Interviewer: The target is a Staphylococcus ribosomal protein eL8/eL30/eS12/Gadd45 domain-containing protein.

Target sequence: MNQQQILNFLGLAMRAGKVKTGESVILAELKKHRLKLVLIASDASDNTKNNLINKCHSYQTPYRIISHRDDLGDALGKSARVNIGITDQGFAKKLMSMIDE

Starting binder: MSEEELKKKMEEEVEKAKKIAKKHGKELESVTINVENNLLVAGTLDGTMAIADGNLVYIIKNFKEMKIYKASSLEEALKLAVKLFDEALSQ

Folding the sequences together gives this model.
Amino acid sequence: MNQQQILNFLGLAMRAGKVKTGESVILAELKKHRLKLVLIASDASDNTKNNLINKCHSYQTPYRIISHRDDLGDALGKSARVNIGITDQGFAKKLMSMIDE
Amino acid sequence: MSEEELKKKMEEEVEKAKKIAKKHGKELESVTINVENNLLVAGTLDGTMAIADGNLVYIIKNFKEMKIYKASSLEEALKLAVKLFDEALSQ
């Protein structure tokens, strides 16, 4: 699945109310085990990526590194985003399938 | 259609999807009714999902296979989503 198709499906997940974003929101939802997938912008700094990856490991939450912050933000109808949380297992598993294909 | 009428229609279609899932030995795991976005989602743990998004219908099997259909209206998309959900669970 190409990156634009992945971003389009992310937009669908957002319209379904299954997306969280914002560093503090993502951390809070991770701690509550409410995120089924975390997406991390490939152009995030190494420190940002490593911090998010470590938190995902701590809370047993899968993650994927994809796209760029501007493209992720555009998919959600928002400004640039370096982290995105998916709260629904169906959307999360479909997104992982598309990314891993 | 008013927001109240649409919500009632979406609730009816979710109830149909619940009965269909039970008919196939499954339960709905993912359910969304979002009236403001003209969106209905019904999905099972085995990775079958039916999504009505405006007049578009997405059918997903095994979290992988995805087909997109276009209906003539939101009401027809809701009906089509439930019909295709039943068909996908029958395979």

Designer: All structures and binding changes here are computed predictions, unconfirmed by measurement.

Interviewer: Claim: the Y58R+I60E variant and the starting binder bind about equally. True or false?

Designer: False; it is predicted to bind worse. Binder Y58 rests against target L12, which arginine only grazes. E60 forms a salt bridge with target K94 but gives up isoleucine's contact with target F9. Charged groups probably cover this hydrophobic patch poorly. The starting binder remains the reference.

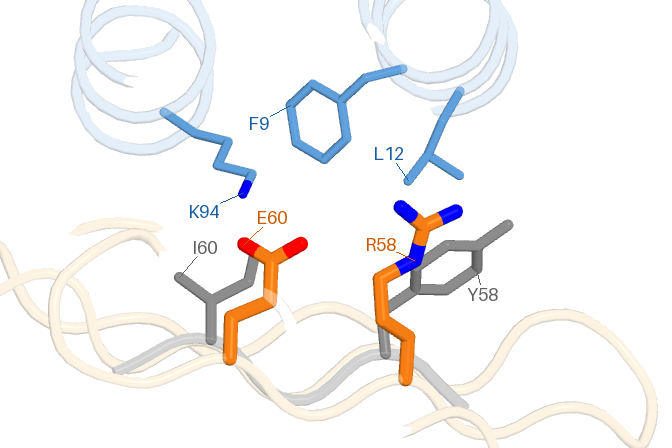
Y58R+I60E near target F9, L12 and K94, with old side chains gray, new ones orange and target residues blue. Here and below, any dashes link polar atoms that lie close in one sampled model; the description keeps to bonds found in a majority of the models.

Interviewer: Would N34S+F63Y tighten or loosen the grip?

Designer: Tighten it, the prediction says, making this the reference. Serine loses asparagine's hydrogen bond to the target R15 backbone. In a binder loop, Y63 keeps phenylalanine's contact with target K93, adding packing against G90 and a backbone hydrogen bond to S97. Neither substitution can be credited alone.

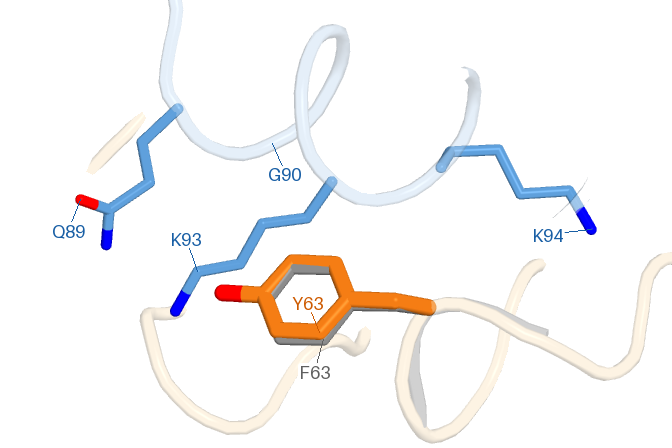
F63Y beside target Q89, G90, K93 and K94.

Interviewer: Suppose I60L+K64R were present. Would this be a poorer binder?

Designer: Yes, a far poorer one, as modelled. Arginine preserves lysine's backbone hydrogen bond to target K94. Leucine still meets K94 but loses target F9, suggesting that shape matters at binder position 60, beyond hydrophobicity.

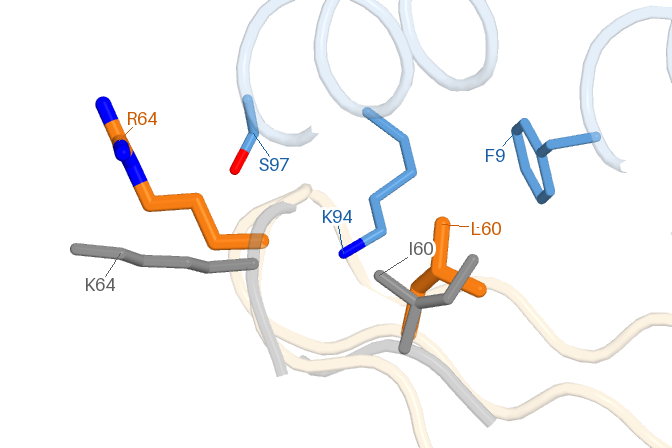
I60L+K64R with target F9, K94 and S97.

Interviewer: What's the effect of M49L+I51M on binding?

Designer: Negative, and strongly so in the prediction. On the binder's third strand, M51 retains isoleucine's contacts with target F9, L12 and F91. However, position 49 loses F91, and binder Y63 loses target G90. Branched leucine may lack methionine's reach.

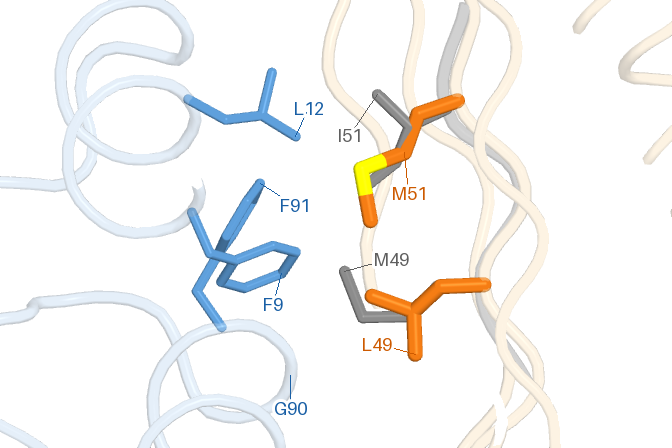
M49L+I51M against target F9, L12, G90 and F91.

Interviewer: What does K64Q do to the strength of the complex?

Designer: Nothing notable is predicted. The backbone hydrogen bond to target K94 persists, and a new one to target S97 brings no evident benefit. The reference keeps lysine.

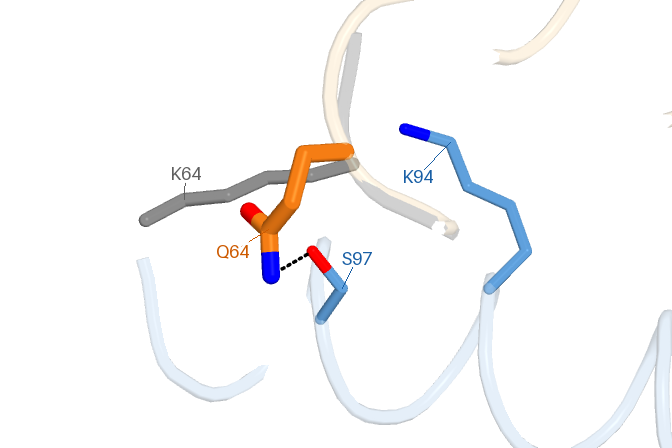
K64Q near target K94 and S97.

Interviewer: True or false: the E29D+M49D variant and the reference bind about equally?

Designer: False; computed binding is far worse. Binder E29 sits near the like-charged target D88, while M49 covers target G90 and F91. The variant cannot be placed reliably, so its contacts are unknown, but burying aspartate against phenylalanine would plausibly be costly.

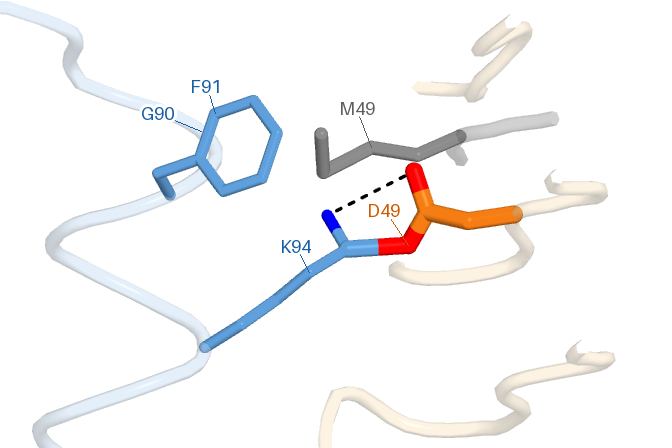
M49D with target G90, F91 and K94.

Interviewer: Would Y63V+K64R tighten or loosen the hold?

Designer: Neither, likely, going by the prediction, so the reference stands. Valine keeps target K93, loses G90, and makes its backbone hydrogen bond with K94 instead of S97. Binder R64 retains its own backbone bond. Tolerance of K64R here points toward I60L as the earlier problem.

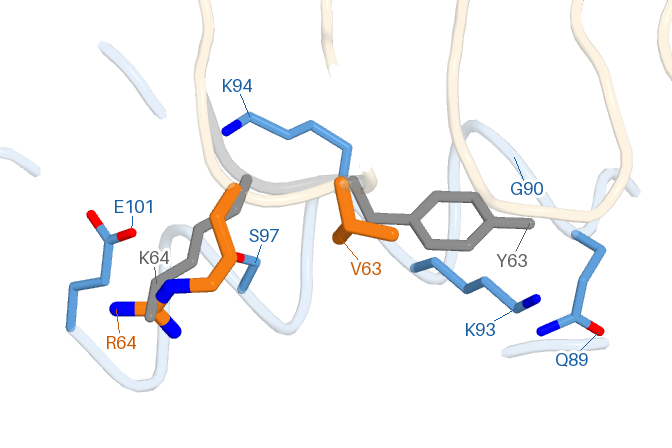
Y63V+K64R among target Q89, G90, K93, K94, S97 and E101.

Interviewer: Suppose the binder carried N37L+D53N. Would it be poorer?

Designer: Yes, it is expected to be. Both positions engage target R15. Leucine still lies against it but cannot make asparagine's hydrogen bond to its backbone, and N53 replaces a salt bridge with a hydrogen bond. R15 seems to prefer polar and acidic partners.

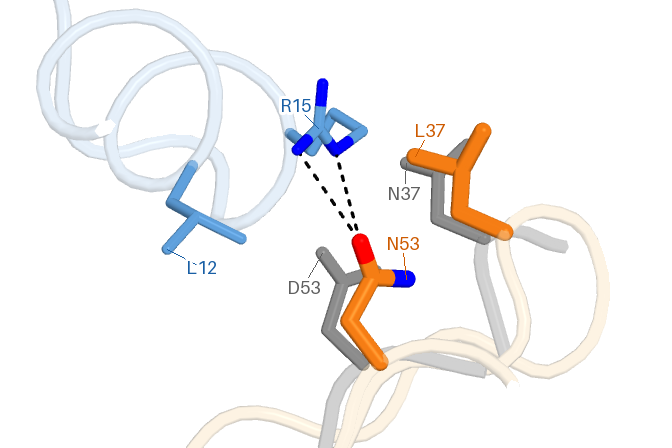
N37L+D53N around target L12 and R15.

Interviewer: How does S34D+V41L affect binding?

Designer: Negatively, by a large predicted margin. Position 34 still only brushes target R15, and 41 still meets target F91. But binder N37 lets go of R15, and binder I51 loses target F9. The larger side chains may disturb their neighbours' fit.

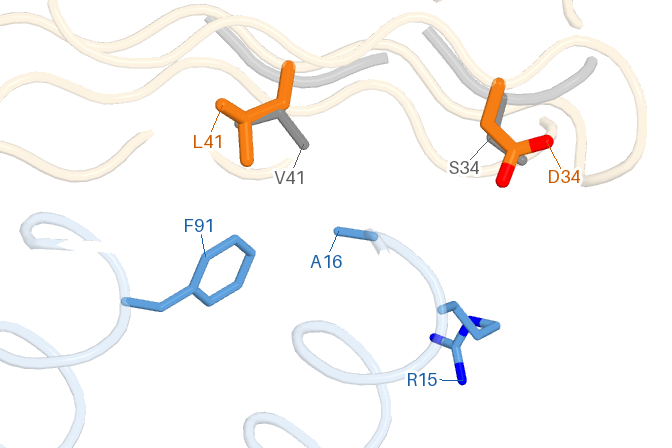
S34D+V41L near target R15, A16 and F91.

Interviewer: What does L39V do to the complex?

Designer: Strengthens it, as modelled, and this becomes the reference. On the binder's second strand, valine keeps target R15 and A16 while dropping L12, and binder T32 regains a hydrogen bond to target K18. The smaller side chain may let the sheet settle better.

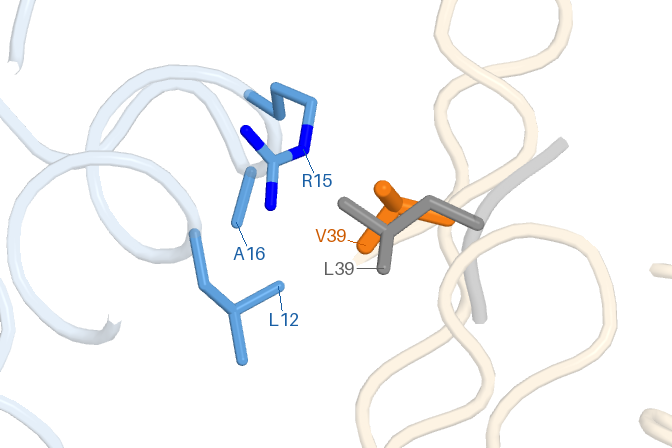
L39V facing target L12, R15 and A16.

Interviewer: Claim: E29L+T32W leaves binding about equal. True or false?

Designer: False; predicted binding is far worse. On the binder's first strand, leucine makes fuller contact with target Q89 and tryptophan reaches target F91, but threonine's hydrogen bond to target K18 disappears. Extra packing apparently cannot offset that loss or the added bulk.

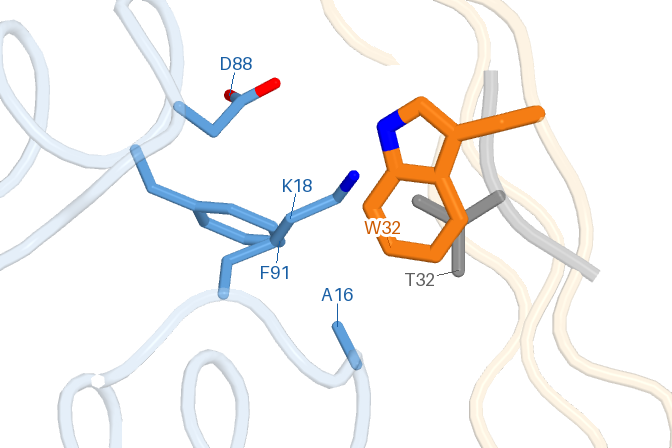
T32W beside target A16, K18, D88 and F91.

Interviewer: Would T32Q+I60Q tighten or loosen the grip?

Designer: Loosen it greatly, by the prediction. No dependable bound arrangement emerges, so any explanation is tentative. Glutamines may be too long to replace T32 against target A16 and K18, and too polar to replace I60 against target F9.

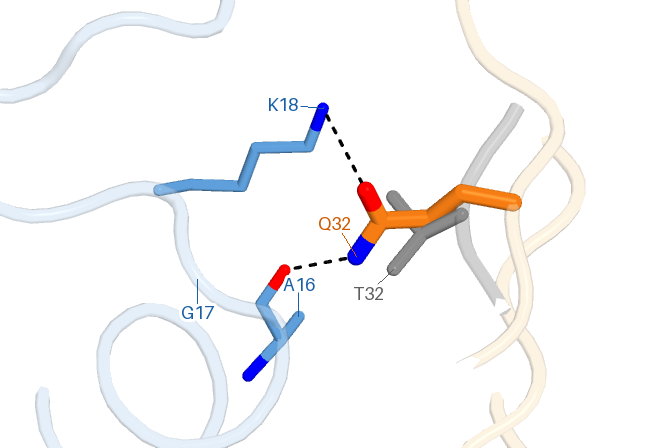
T32Q with target A16, G17 and K18.

Interviewer: With E29R+S30A, would the binder be poorer?

Designer: No, it is predicted to be about as good, and the reference stays. Position 29 goes from skimming target Q89 and G90 to having no stable partner, while alanine loses serine's hydrogen bond to target D88. These contacts look dispensable, unless the effects cancel.

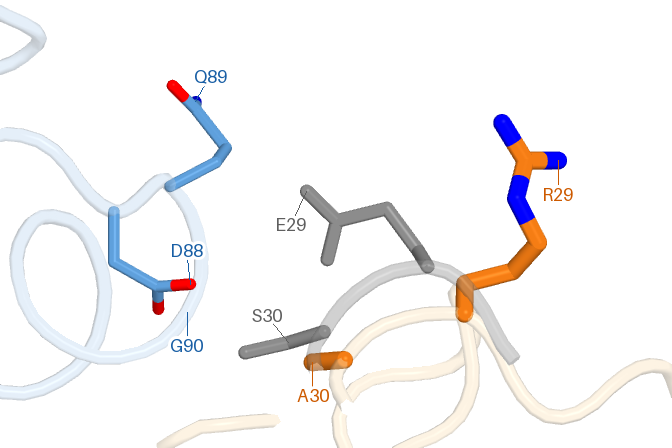
E29R+S30A near target D88, Q89 and G90.

Interviewer: What's the effect of M49Y+K64E?

Designer: Sharply negative, as computed. The binder sits differently: tyrosine meets target A16, K18 and F91, where methionine meets G90 and F91, and E64 trades the backbone bond to target K94 for a salt bridge. The ring may not fit methionine's space.

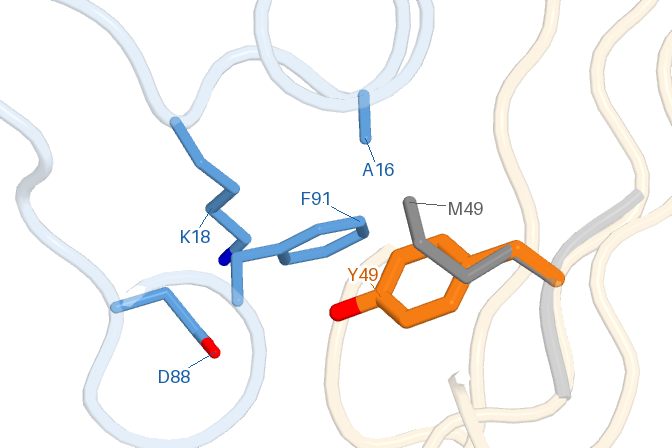
M49Y near target A16, K18, D88 and F91, with the old binder overlaid on the new pose.

Interviewer: What does V14L+G43Q do to the strength of the complex?

Designer: Strengthens it in the prediction, giving a new reference. Binder position 14, in the first helix, has no lasting target contact either way. Where glycine has no partner, Q43 hydrogen-bonds to target D88, while binder S30 releases D88 and T32 loses target A16. The new bond may help, but so may leucine, indirectly.

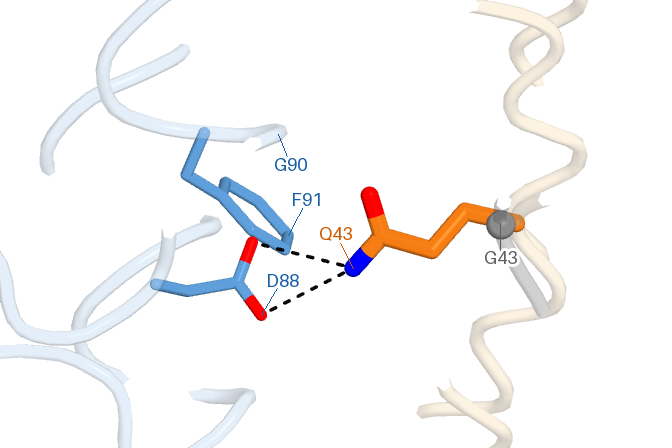
G43Q beside target D88, G90 and F91.

Interviewer: Claim: the Q43N variant and the reference bind about equally. True or false?

Designer: True, as predicted, so Q43 stays. The shorter asparagine only grazes target D88 and G90, but binder S30 recovers its bond to D88, and binder E29 leaves that like charge to lean on target Q89. These shifts may compensate.

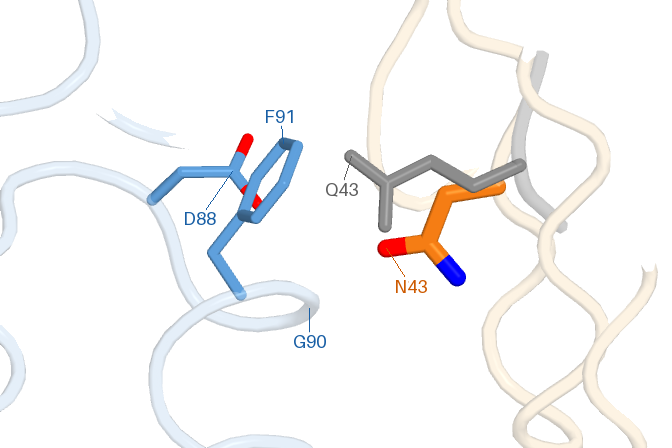
Q43N beside target D88, G90 and F91.

Interviewer: Which design is best overall?

Designer: The one carrying V14L+N34S+L39V+G43Q+F63Y, predicted to bind far better than the start.

Its sequence: MSEEELKKKMEEELEKAKKIAKKHGKELESVTISVENNVLVAQTLDGTMAIADGNLVYIIKNYKEMKIYKASSLEEALKLAVKLFDEALSQ

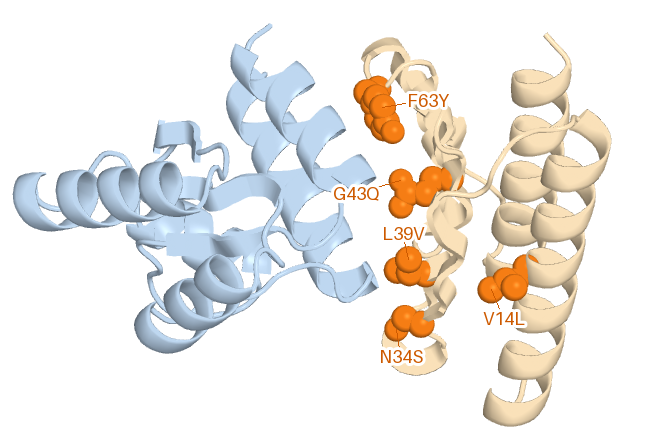
The final complex, with the target pale blue, the binder pale orange and substituted side chains as orange spheres.

Interviewer: What does this target want from a binder?

Designer: The predictions favor closely fitted hydrophobic cover for target F9, L12 and F91, supplied by binder V39, V41, M49, I51, Y58, I60 and M66. Around it they favor polar partners: N37 and acidic D53 for target R15, small T32 for target K18, and a hydrogen-bond donor at 43 or 30 for target D88. Binder positions 63 and 64 make backbone hydrogen bonds and accept some variety.

They disfavor variants with charged or polar residues at 49 and 60, added bulk at 32 and 41, or weaker partners for target R15, though these lessons come from paired substitutions. Even conservative hydrophobic swaps can shift predicted binding either way, so shape deserves as much care as chemistry.